# Substitutions in a minibinder against a FAS1-like dehydratase domain-containing protein

Target, FAS1-like dehydratase domain-containing protein: MIDKSHIGAVVSSHTQLVEAGRLRFFAKATGQADPRYSDETAARDAGYPGLPVPPTFLFCLDMEAGGSGSVLKRLNIDLGRILHAEQGFTYHRMAFAGERLSFETKIVDIYDKKGGALEFVVRETRVTNGDGELVAELRNSLVVRN

Starting minibinder: DLLKEFKEYQKEFLLAIVRAIETGEDPDAALKVLKKLAKKGKIDKNQLEFAREELKAEKKAQKKMKNGKLPKSVSFKAGKNV

A model of the two together, with the target as the first chain:
């Protein structure tokens, strides 16, 4: 059983530069053909200050700090017992290439089902821009098989 | 060809390979890579399903952003049994 005293713990805190090259690669990788996601002139013509961050790209930026590794190490969980359950995003502001985004992740819940056969670790991540404004909130659920 | 791109963007491409396991990249190439990794035992069915669902969620969310509107929320789930 995972120790519930970890609820409230900050498990990750980092800042990442939104690089245009990574946004262009993400557009290619996700099959996004609209030039506003890969060409800065097209983005500005569409009314953006630069290449916009597409919705799930924030998960990719957050992974720069090692993804789930810090949580697994903190909770002493074997990677082989992990199932990905859910990933959610709540958006408040758009972000663009050239911004520095800060990510702070907390464990917000630990619970079990099936008499402890499945344990759930829920994390929430606050994403803020260089002015301290909230950009997004990420929510991730991992399942540990026992 | 892929090796040349890999050499130039090694860190991002390693993350993109991991993300192809979880999020997807070029729909045709990403799906083929994910299926090969699953066949080799490098990723399991849960990871493959998670990556497929994220790609679907991204495409749907990007359509909502087409007119400069930010979606209120995006979510996806993997595994019907969790």
């Amino acid at each position: 059983m995972i120790d519930k005293s970890h609820i409230g713990a900050v498990v990750s805190s980092h800042t990442q530069l939104v690089e245009a090259g990574r946004l262009r690669f993400f557009a290619k990788a996700t099959g996004q053909a609209d030039p506003r996601y890969s060409d800065e002139t097209a983005a500005r013509d569409a009314g953006y200050p630069g290449l916009p961050v597409p919705p799930t790209f924030l998960f990719c930026l957050d992974m720069e700090a090692g993804g789930s590794g810090s949580v697994l190490k903190r909770l002493n969980i074997d990677l082989g017992r992990i199932l990905h359950a859910e990933q959610g995003f709540t958006y408040h502001r758009m972000a663009f290439a050239g911004e520095r985004l800060s990510f702070e992740t907390k464990i917000v819940d630990i619970y079990d089902k099936k008499g402890g056969a499945l344990e759930f670790v829920v994390r929430e991540t606050r994403v803020t821009n260089g002015d301290g404004e909230l950009v997004a909130e990420l929510r991730n659920s991992l399942v540990v098989r026992n | 060809d892929l090796l040349k791109e890999f050499k130039e963007y090694q860190k991002e491409f390693l993350l993109a390979i991991v993300r192809a396991i979880e999020t997807g990249e070029d729909p045709d190439a990403a799906l083929k890579v994910l299926k090969k990794l699953a066949k080799k035992g490098k990723i399991d069915k849960n990871q493959l399903e998670f990556a497929r669902e994220e790609l679907k969620a991204e495409k749907k969310a990007q359509k909502k952003m087409k007119n400069g509107k930010l979606p209120k929320s995006v979510s996806f789930k993997a595994g019907k049994n969790v």

All structures and outcomes below are computed predictions, plausible but untested by experiment.

1. E54D/E58I/L70K is expected to reduce affinity relative to the starting design, which remains the reference. In that design, binder Glu58 in helix 3 lies against target Phe26 and Thr30 and hydrogen-bonds to target Thr56, which binder Glu54 only grazes. The binder's loop residue Leu70 rests on the target from Tyr91 to Met94. Isoleucine cannot make the glutamate's hydrogen bonds, and lysine brings charge to a partly nonpolar patch. Either could matter, but the variant has no reliable pose to inspect.

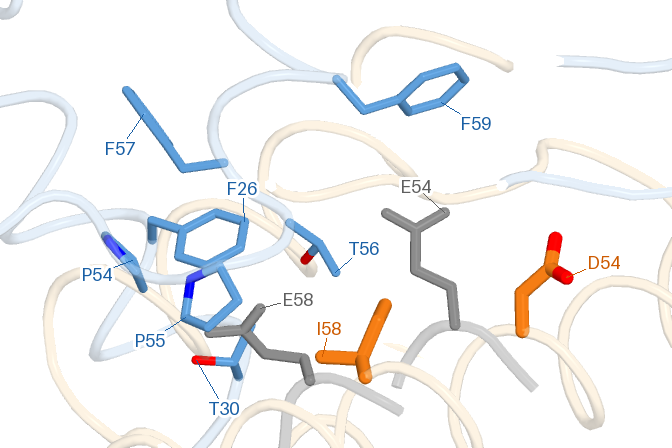
E58I and E54D near target Phe26, Thr30 and Thr56, with old side chains in gray, new ones in orange and target residues in blue. Each close-up shows one of several predicted models, with close polar atoms joined by dashes; the text counts only contacts that most of the models share.

2. F6Y is predicted to be neutral and is not kept. Binder Phe6 in helix 1 has no consistent contact with the target, whereas tyrosine lies against target Ser68, Gly69, Leu72 and Leu79. Elsewhere, binder Pro71 reaches target Pro55 while binder Gln62 leaves target Pro54. In this background, the added packing brings no net predicted benefit.

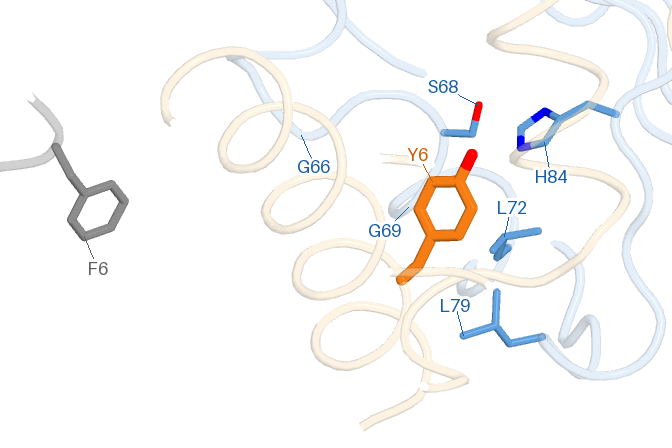
F6Y beside target Ser68, Gly69, Leu72 and Leu79.

3. I21S/E58Q leaves predicted affinity about the same, so the reference stands. Binder Ser21 in helix 1 touches target Lys28 and forms a backbone hydrogen bond to it, where isoleucine had no lasting contact. Binder Gln58 still hydrogen-bonds to the side chain of target Thr56 but loses the bond to its backbone. A gain and a loss may cancel, though neither substitution is tested alone.

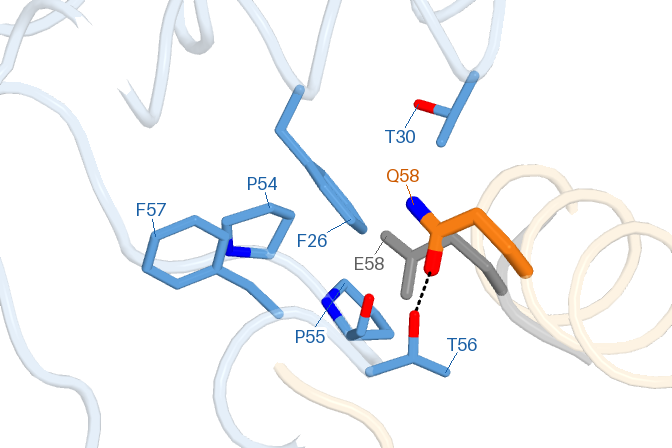
E58Q among target Phe26, Thr30 and Thr56.

4. I21S/K59H/S73T is a better predicted binder and becomes the reference. In helix 3, binder Lys59 only brushes target Thr30, while histidine hydrogen-bonds to its backbone. Binder Ser21 again meets target Lys28, and Thr73 in the binder's strand is as marginal at target Phe89 and Thr90 as serine was. Binder Glu54 also gains a hydrogen bond to target Thr56. The shorter, less flexible histidine plausibly suits a backbone partner, but the credit belongs to the whole set.

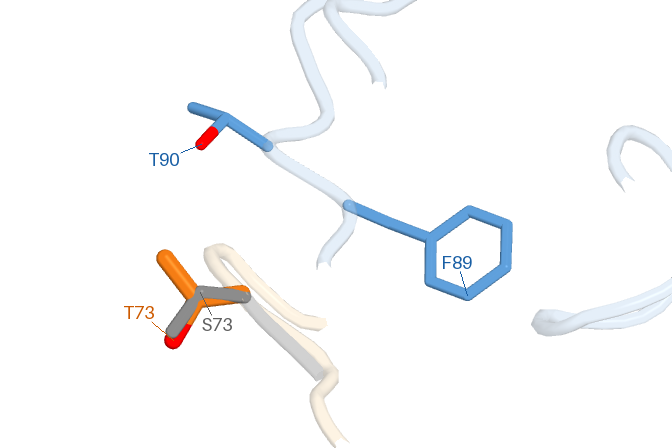
S73T next to target Phe89 and Thr90.

5. S21W/N46L/V74M is predicted to be deleterious and is dropped. In the reference, binder Asn46 in helix 3 hydrogen-bonds to the backbone of target His84, binder Val74 pairs with target Phe89 as part of a strand, and binder Ser21 touches target Lys28. The variant cannot be placed with confidence. Leucine has no polar group to replace the amide, and the larger tryptophan and methionine may crowd their sites.

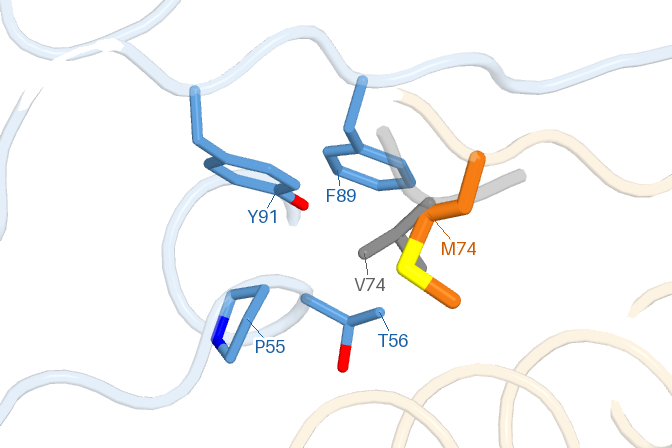
V74M with target Pro55, Thr56, Phe89 and Tyr91.

6. R19P/P27M/K77L gives a poorer predicted binder, leaving the reference as it is. Binder Arg19 has no stable target contact at this stage, Pro27 in helix 2 skims target Gly31, and the strand's Lys77 skims target Ala85 and Glu86. Such light contacts explain little, and the variant's pose is uncertain. A proline within helix 1 could distort the binder itself, since it lacks the backbone NH needed for helical hydrogen bonding.

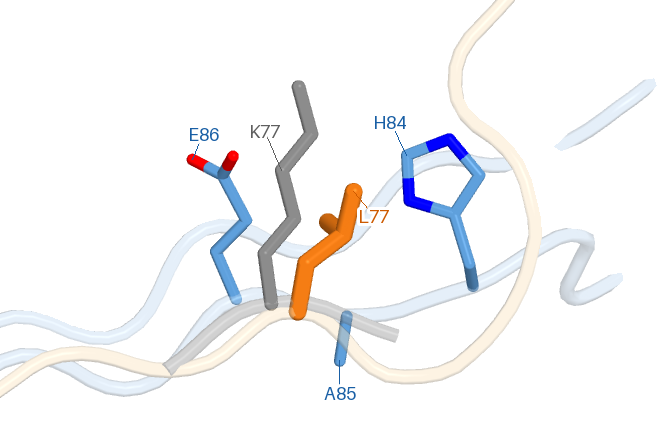
K77L beside target His84, Ala85 and Glu86.

7. N46Q is expected to reduce affinity and is not adopted. Binder Asn46 sits against target Leu83 and His84 and hydrogen-bonds to the latter's backbone. Glutamine offers the same amide one methylene farther out, yet no dependable pose emerges. The likely lesson is that reach matters here, because a backbone partner has little freedom to follow a longer side chain.

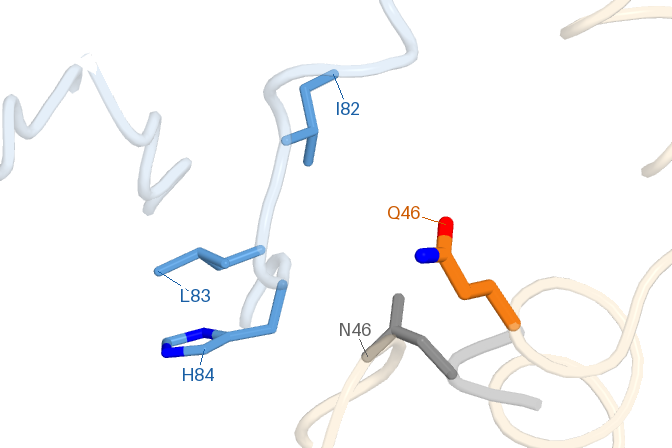
N46Q near target Ile82, Leu83 and His84.

8. K77M is predicted to be deleterious, and lysine stays. Methionine in the binder's strand settles against target His84 and Glu86, where lysine made only glancing contact with target Ala85 and Glu86. However, the pose shifts, and binder Asn46 loses its packing and hydrogen bond at target Leu83 and His84. New contacts from a binder loop to target Tyr48 and Pro55 apparently do not compensate.

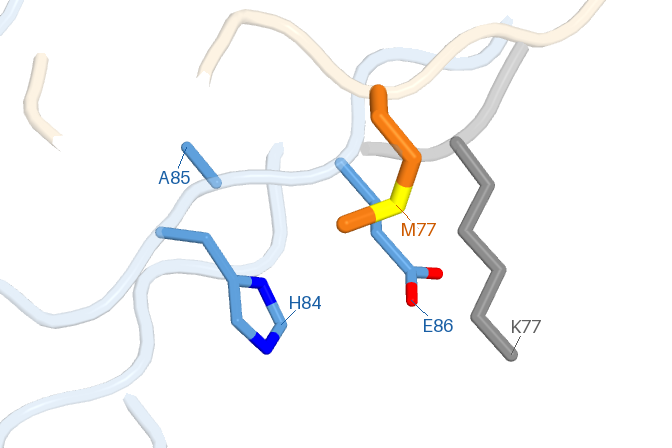
K77M alongside target His84, Ala85 and Glu86.

9. A30I/F50N/Q62I is a far poorer predicted binder and is discarded. In helix 3 of the reference, Phe50 covers target Phe59, His84, Glu86 and Gln87, and binder Gln62 hydrogen-bonds to target Gln32. Binder Ala30 in helix 2 has no regular partner. With no trustworthy pose for the variant, the natural suspects are the loss of a broad aromatic surface and of a hydrogen-bonding amide, whose effects cannot be separated.

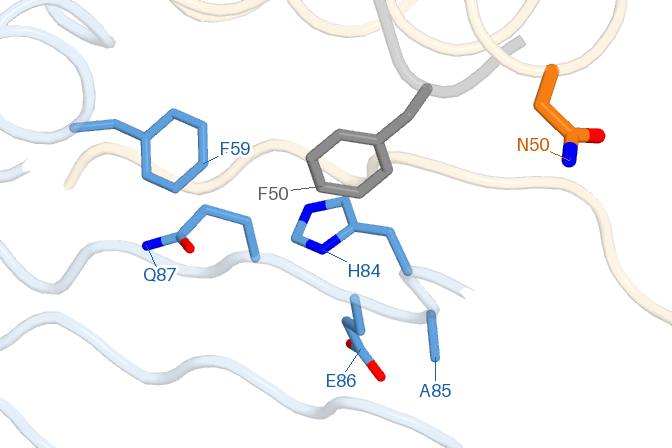
F50N among target Phe59, His84, Glu86 and Gln87.

10. G24A is expected to enhance affinity and is carried forward. This binder loop position goes from no persistent contact to a faint one with target Lys28 and Ala29. More changes elsewhere: binder Leu3, Ile17 and Pro27 now meet target Lys73, Cys60 and Thr30, respectively, while binder Gln62 and Leu70 give up some packing. Alanine restricts the backbone more than glycine does, so it may help position the neighboring helices.

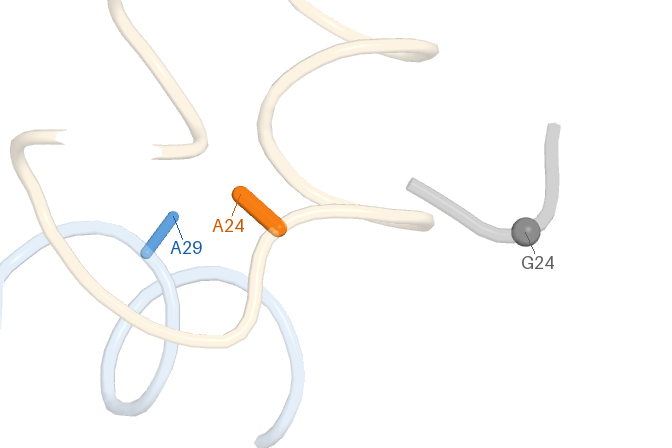
G24A next to target Ala29.

11. E22R is expected to reduce affinity sharply and is rejected. Binder Glu22 in helix 1 leans on target Phe25, and the arginine variant has no well-defined pose. This target helix carries Arg22 and Lys28, so exchanging a negative charge for a bulky positive one may introduce repulsion, although the contacts do not show this directly.

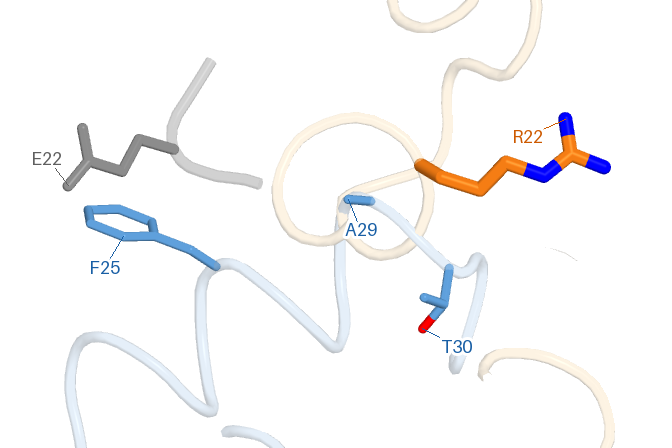
E22R near target Phe25, Ala29 and Thr30.

12. L55Y is predicted to be neutral, so leucine is retained. Binder Leu55 in helix 3 only just reaches target Ala29 and Thr30, while tyrosine rests against both. There seems to be room for an aromatic ring, but covering these small residues offers no clear predicted advantage.

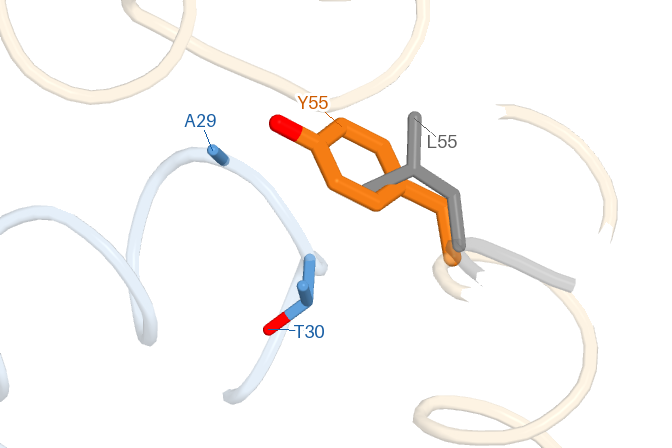
L55Y beside target Ala29 and Thr30.

13. F6Y is predicted to be beneficial against the current reference and is kept. By now binder Phe6 already contacts target Gly69, Leu72 and Leu79. Tyrosine preserves that packing, extends it to target Gly67, Ser68 and Ile82, and hydrogen-bonds to Ser68. The same substitution was neutral in variant 2, where that bond was absent. The intervening changes may have seated helix 1 so that the hydroxyl becomes useful.

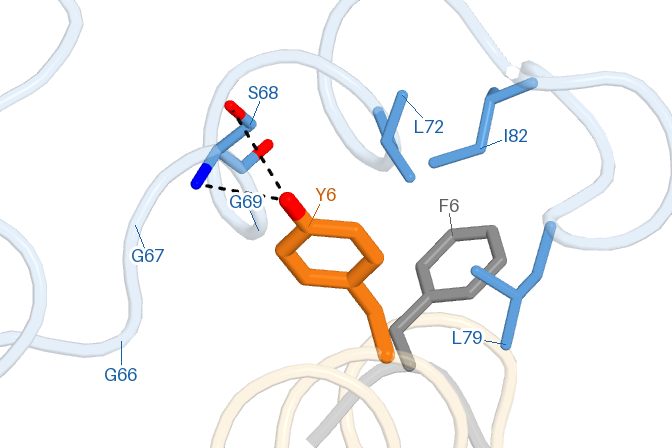
F6Y among target Gly67, Ser68, Gly69, Leu72, Leu79 and Ile82.

14. V18D/E54Q/K77R yields a better predicted binder and the next reference. In helix 1, binder Asp18 turns valine's slight contact with target Arg22 into a salt bridge, despite lying near the like-charged target Glu64. Binder Gln54 keeps the hydrogen bond to target Thr56 and adds one to its backbone, though it leaves target Phe59. Binder Arg77 retains lysine's packing against target Glu86 and adds a salt bridge. Each improves a polar match, but their individual shares are unknown.

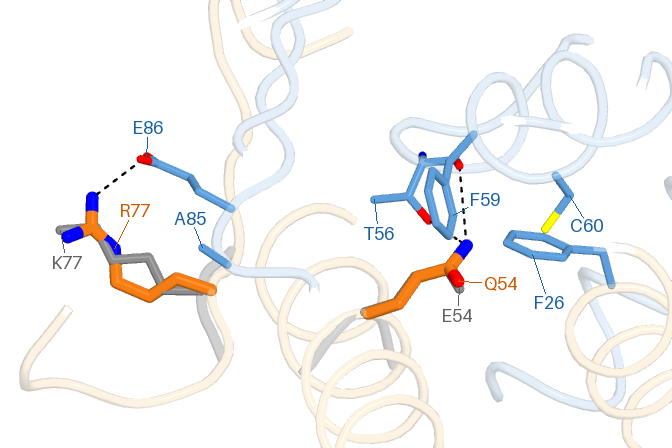
E54Q and K77R with target Thr56, Phe59, Ala85 and Glu86.

15. P27S/Q47H is expected to reduce affinity and is set aside. Binder Pro27 spans target Ala29, Thr30 and Gly31, whereas serine touches only Thr30. Binder position 47 in helix 3 remains at the fringe of target His84. Binder Gln62 and Asn67 also lose hydrogen bonds to the backbone of target Gln32 and to target Arg36, respectively. Reduced packing by serine is a reasonable explanation, but Q47H cannot be excluded.

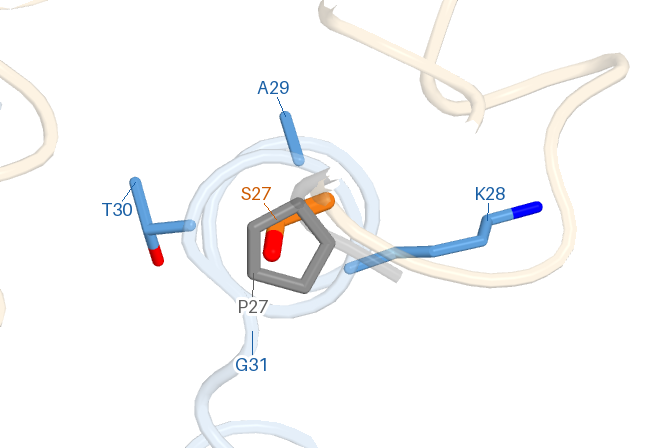
P27S near target Lys28, Ala29, Thr30 and Gly31.

16. S21D/A78K is predicted to be strongly deleterious and is not kept. Aspartate loses the contact that binder Ser21 now makes with target Phe25. In the binder's strand, Lys78 keeps alanine's backbone pairing with target Ala85 and adds packing against target Phe59 and Gln87, but its charge approaches target Arg123. The pose shifts, and binder Tyr6 leaves target Leu72 and Leu79. Repulsion and crowding around the lysine may contribute, as may the aspartate.

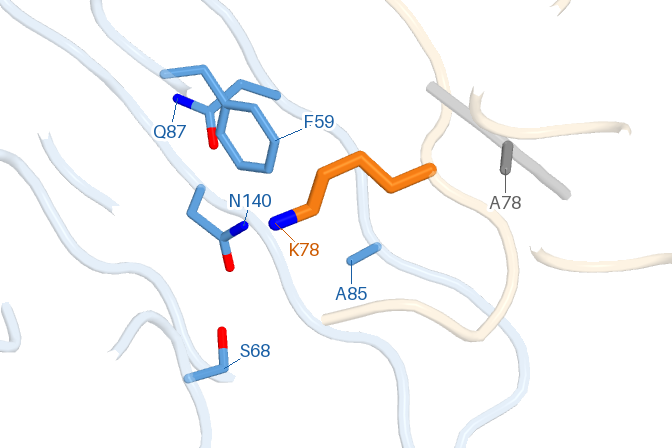
A78K among target Phe59, Ala85 and Gln87.

17. P27V is expected to enhance affinity and joins the reference. Proline's packing across target Ala29 to Gly31 gives way to a backbone-to-backbone hydrogen bond between binder Val27 and target Ala29. Binder Leu3, Tyr6 and Gln10 also gain contacts with target Gly69, Ser68 and Met63, respectively. Valine has the backbone NH that proline lacks, but so does serine, which made no such bond in variant 15. The branched nonpolar side chain may help orient the backbone.

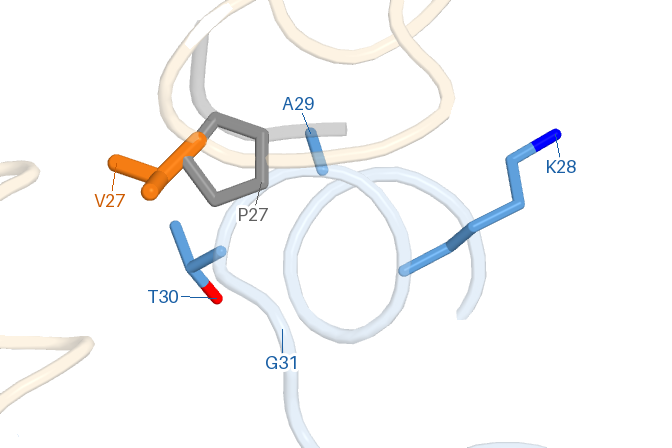
P27V beside target Lys28, Ala29, Thr30 and Gly31.

18. E25D/D26N is a better predicted binder and becomes the reference. In the binder loop after helix 1, Asp25 keeps glutamate's salt bridge to target Lys28 without its packing, and Asn26 stays peripheral to target Lys28 and Ala29. These local contacts do not explain the gain. Farther away, binder Leu70 picks up target Arg93, and binder Pro71 and Val74 reach target Tyr91, while helix 1 sheds some contacts, suggesting a small readjustment across the interface.

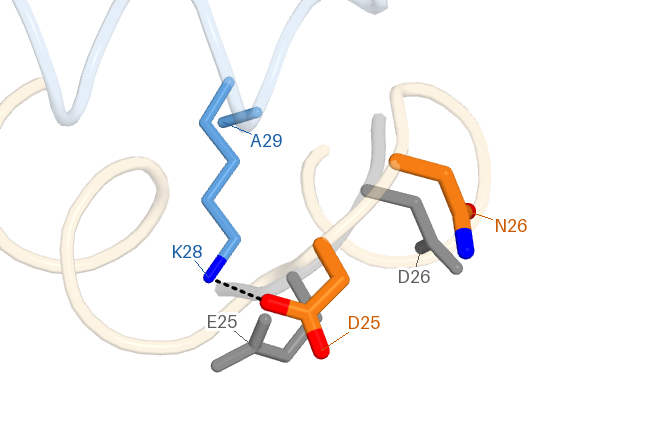
E25D and D26N next to target Lys28 and Ala29.

Variant 18 is the best design overall and a far better predicted binder than the start. It carries F6Y/V18D/I21S/G24A/E25D/D26N/P27V/E54Q/K59H/S73T/K77R, and its interface is modelled with confidence.

Final minibinder: DLLKEYKEYQKEFLLAIDRASETADNVDAALKVLKKLAKKGKIDKNQLEFAREQLKAEHKAQKKMKNGKLPKTVSFRAGKNV

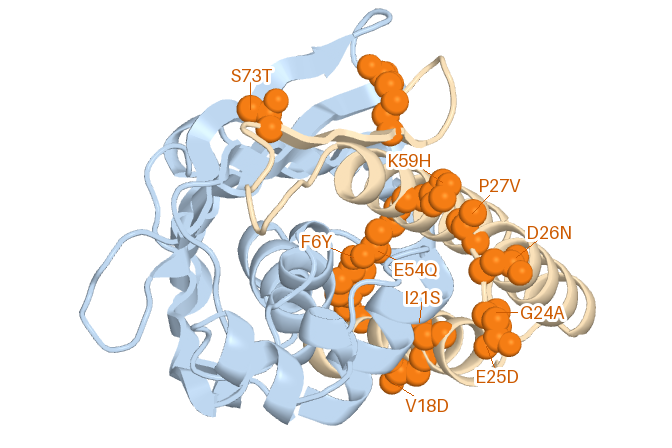
The final complex, with the target in pale blue, the binder in pale orange and side chains that differ from the start as orange spheres.

The predictions favor a binder that combines strand pairing with broad helical contact. The backbone of binder Lys72, Val74, Phe76 and Ala78 pairs with target Tyr91, Phe89, Gln87 and Ala85, flanked by the binder's nonpolar Leu70 and Val82. The favored designs keep binder position 78 small and position 77 basic, facing target Glu86.

In binder helix 3, they have asparagine at 46, an aromatic ring at 50, and hydrogen-bonding side chains at 54, 58, 59 and 62 for target Thr56, Thr30 and Gln32. Binder helix 1 presents Tyr6 to target Ser68, Leu72 and Leu79, and nonpolar residues at 13, 14 and 17 to the patch around target Cys60 and Met63. Acidic residues at binder 18, 22 and 25 complement the target helix bearing Arg22 and Lys28, with alanine at binder 24 and valine at 27 preferred nearby.

The predictions argue against arginine at binder position 22, glutamine at 46 and methionine at 77. With less certainty, because these came in combinations, they also disfavor proline within helix 1, lysine at 78, removing the ring at 50, and nonpolar replacements at 58 or 62.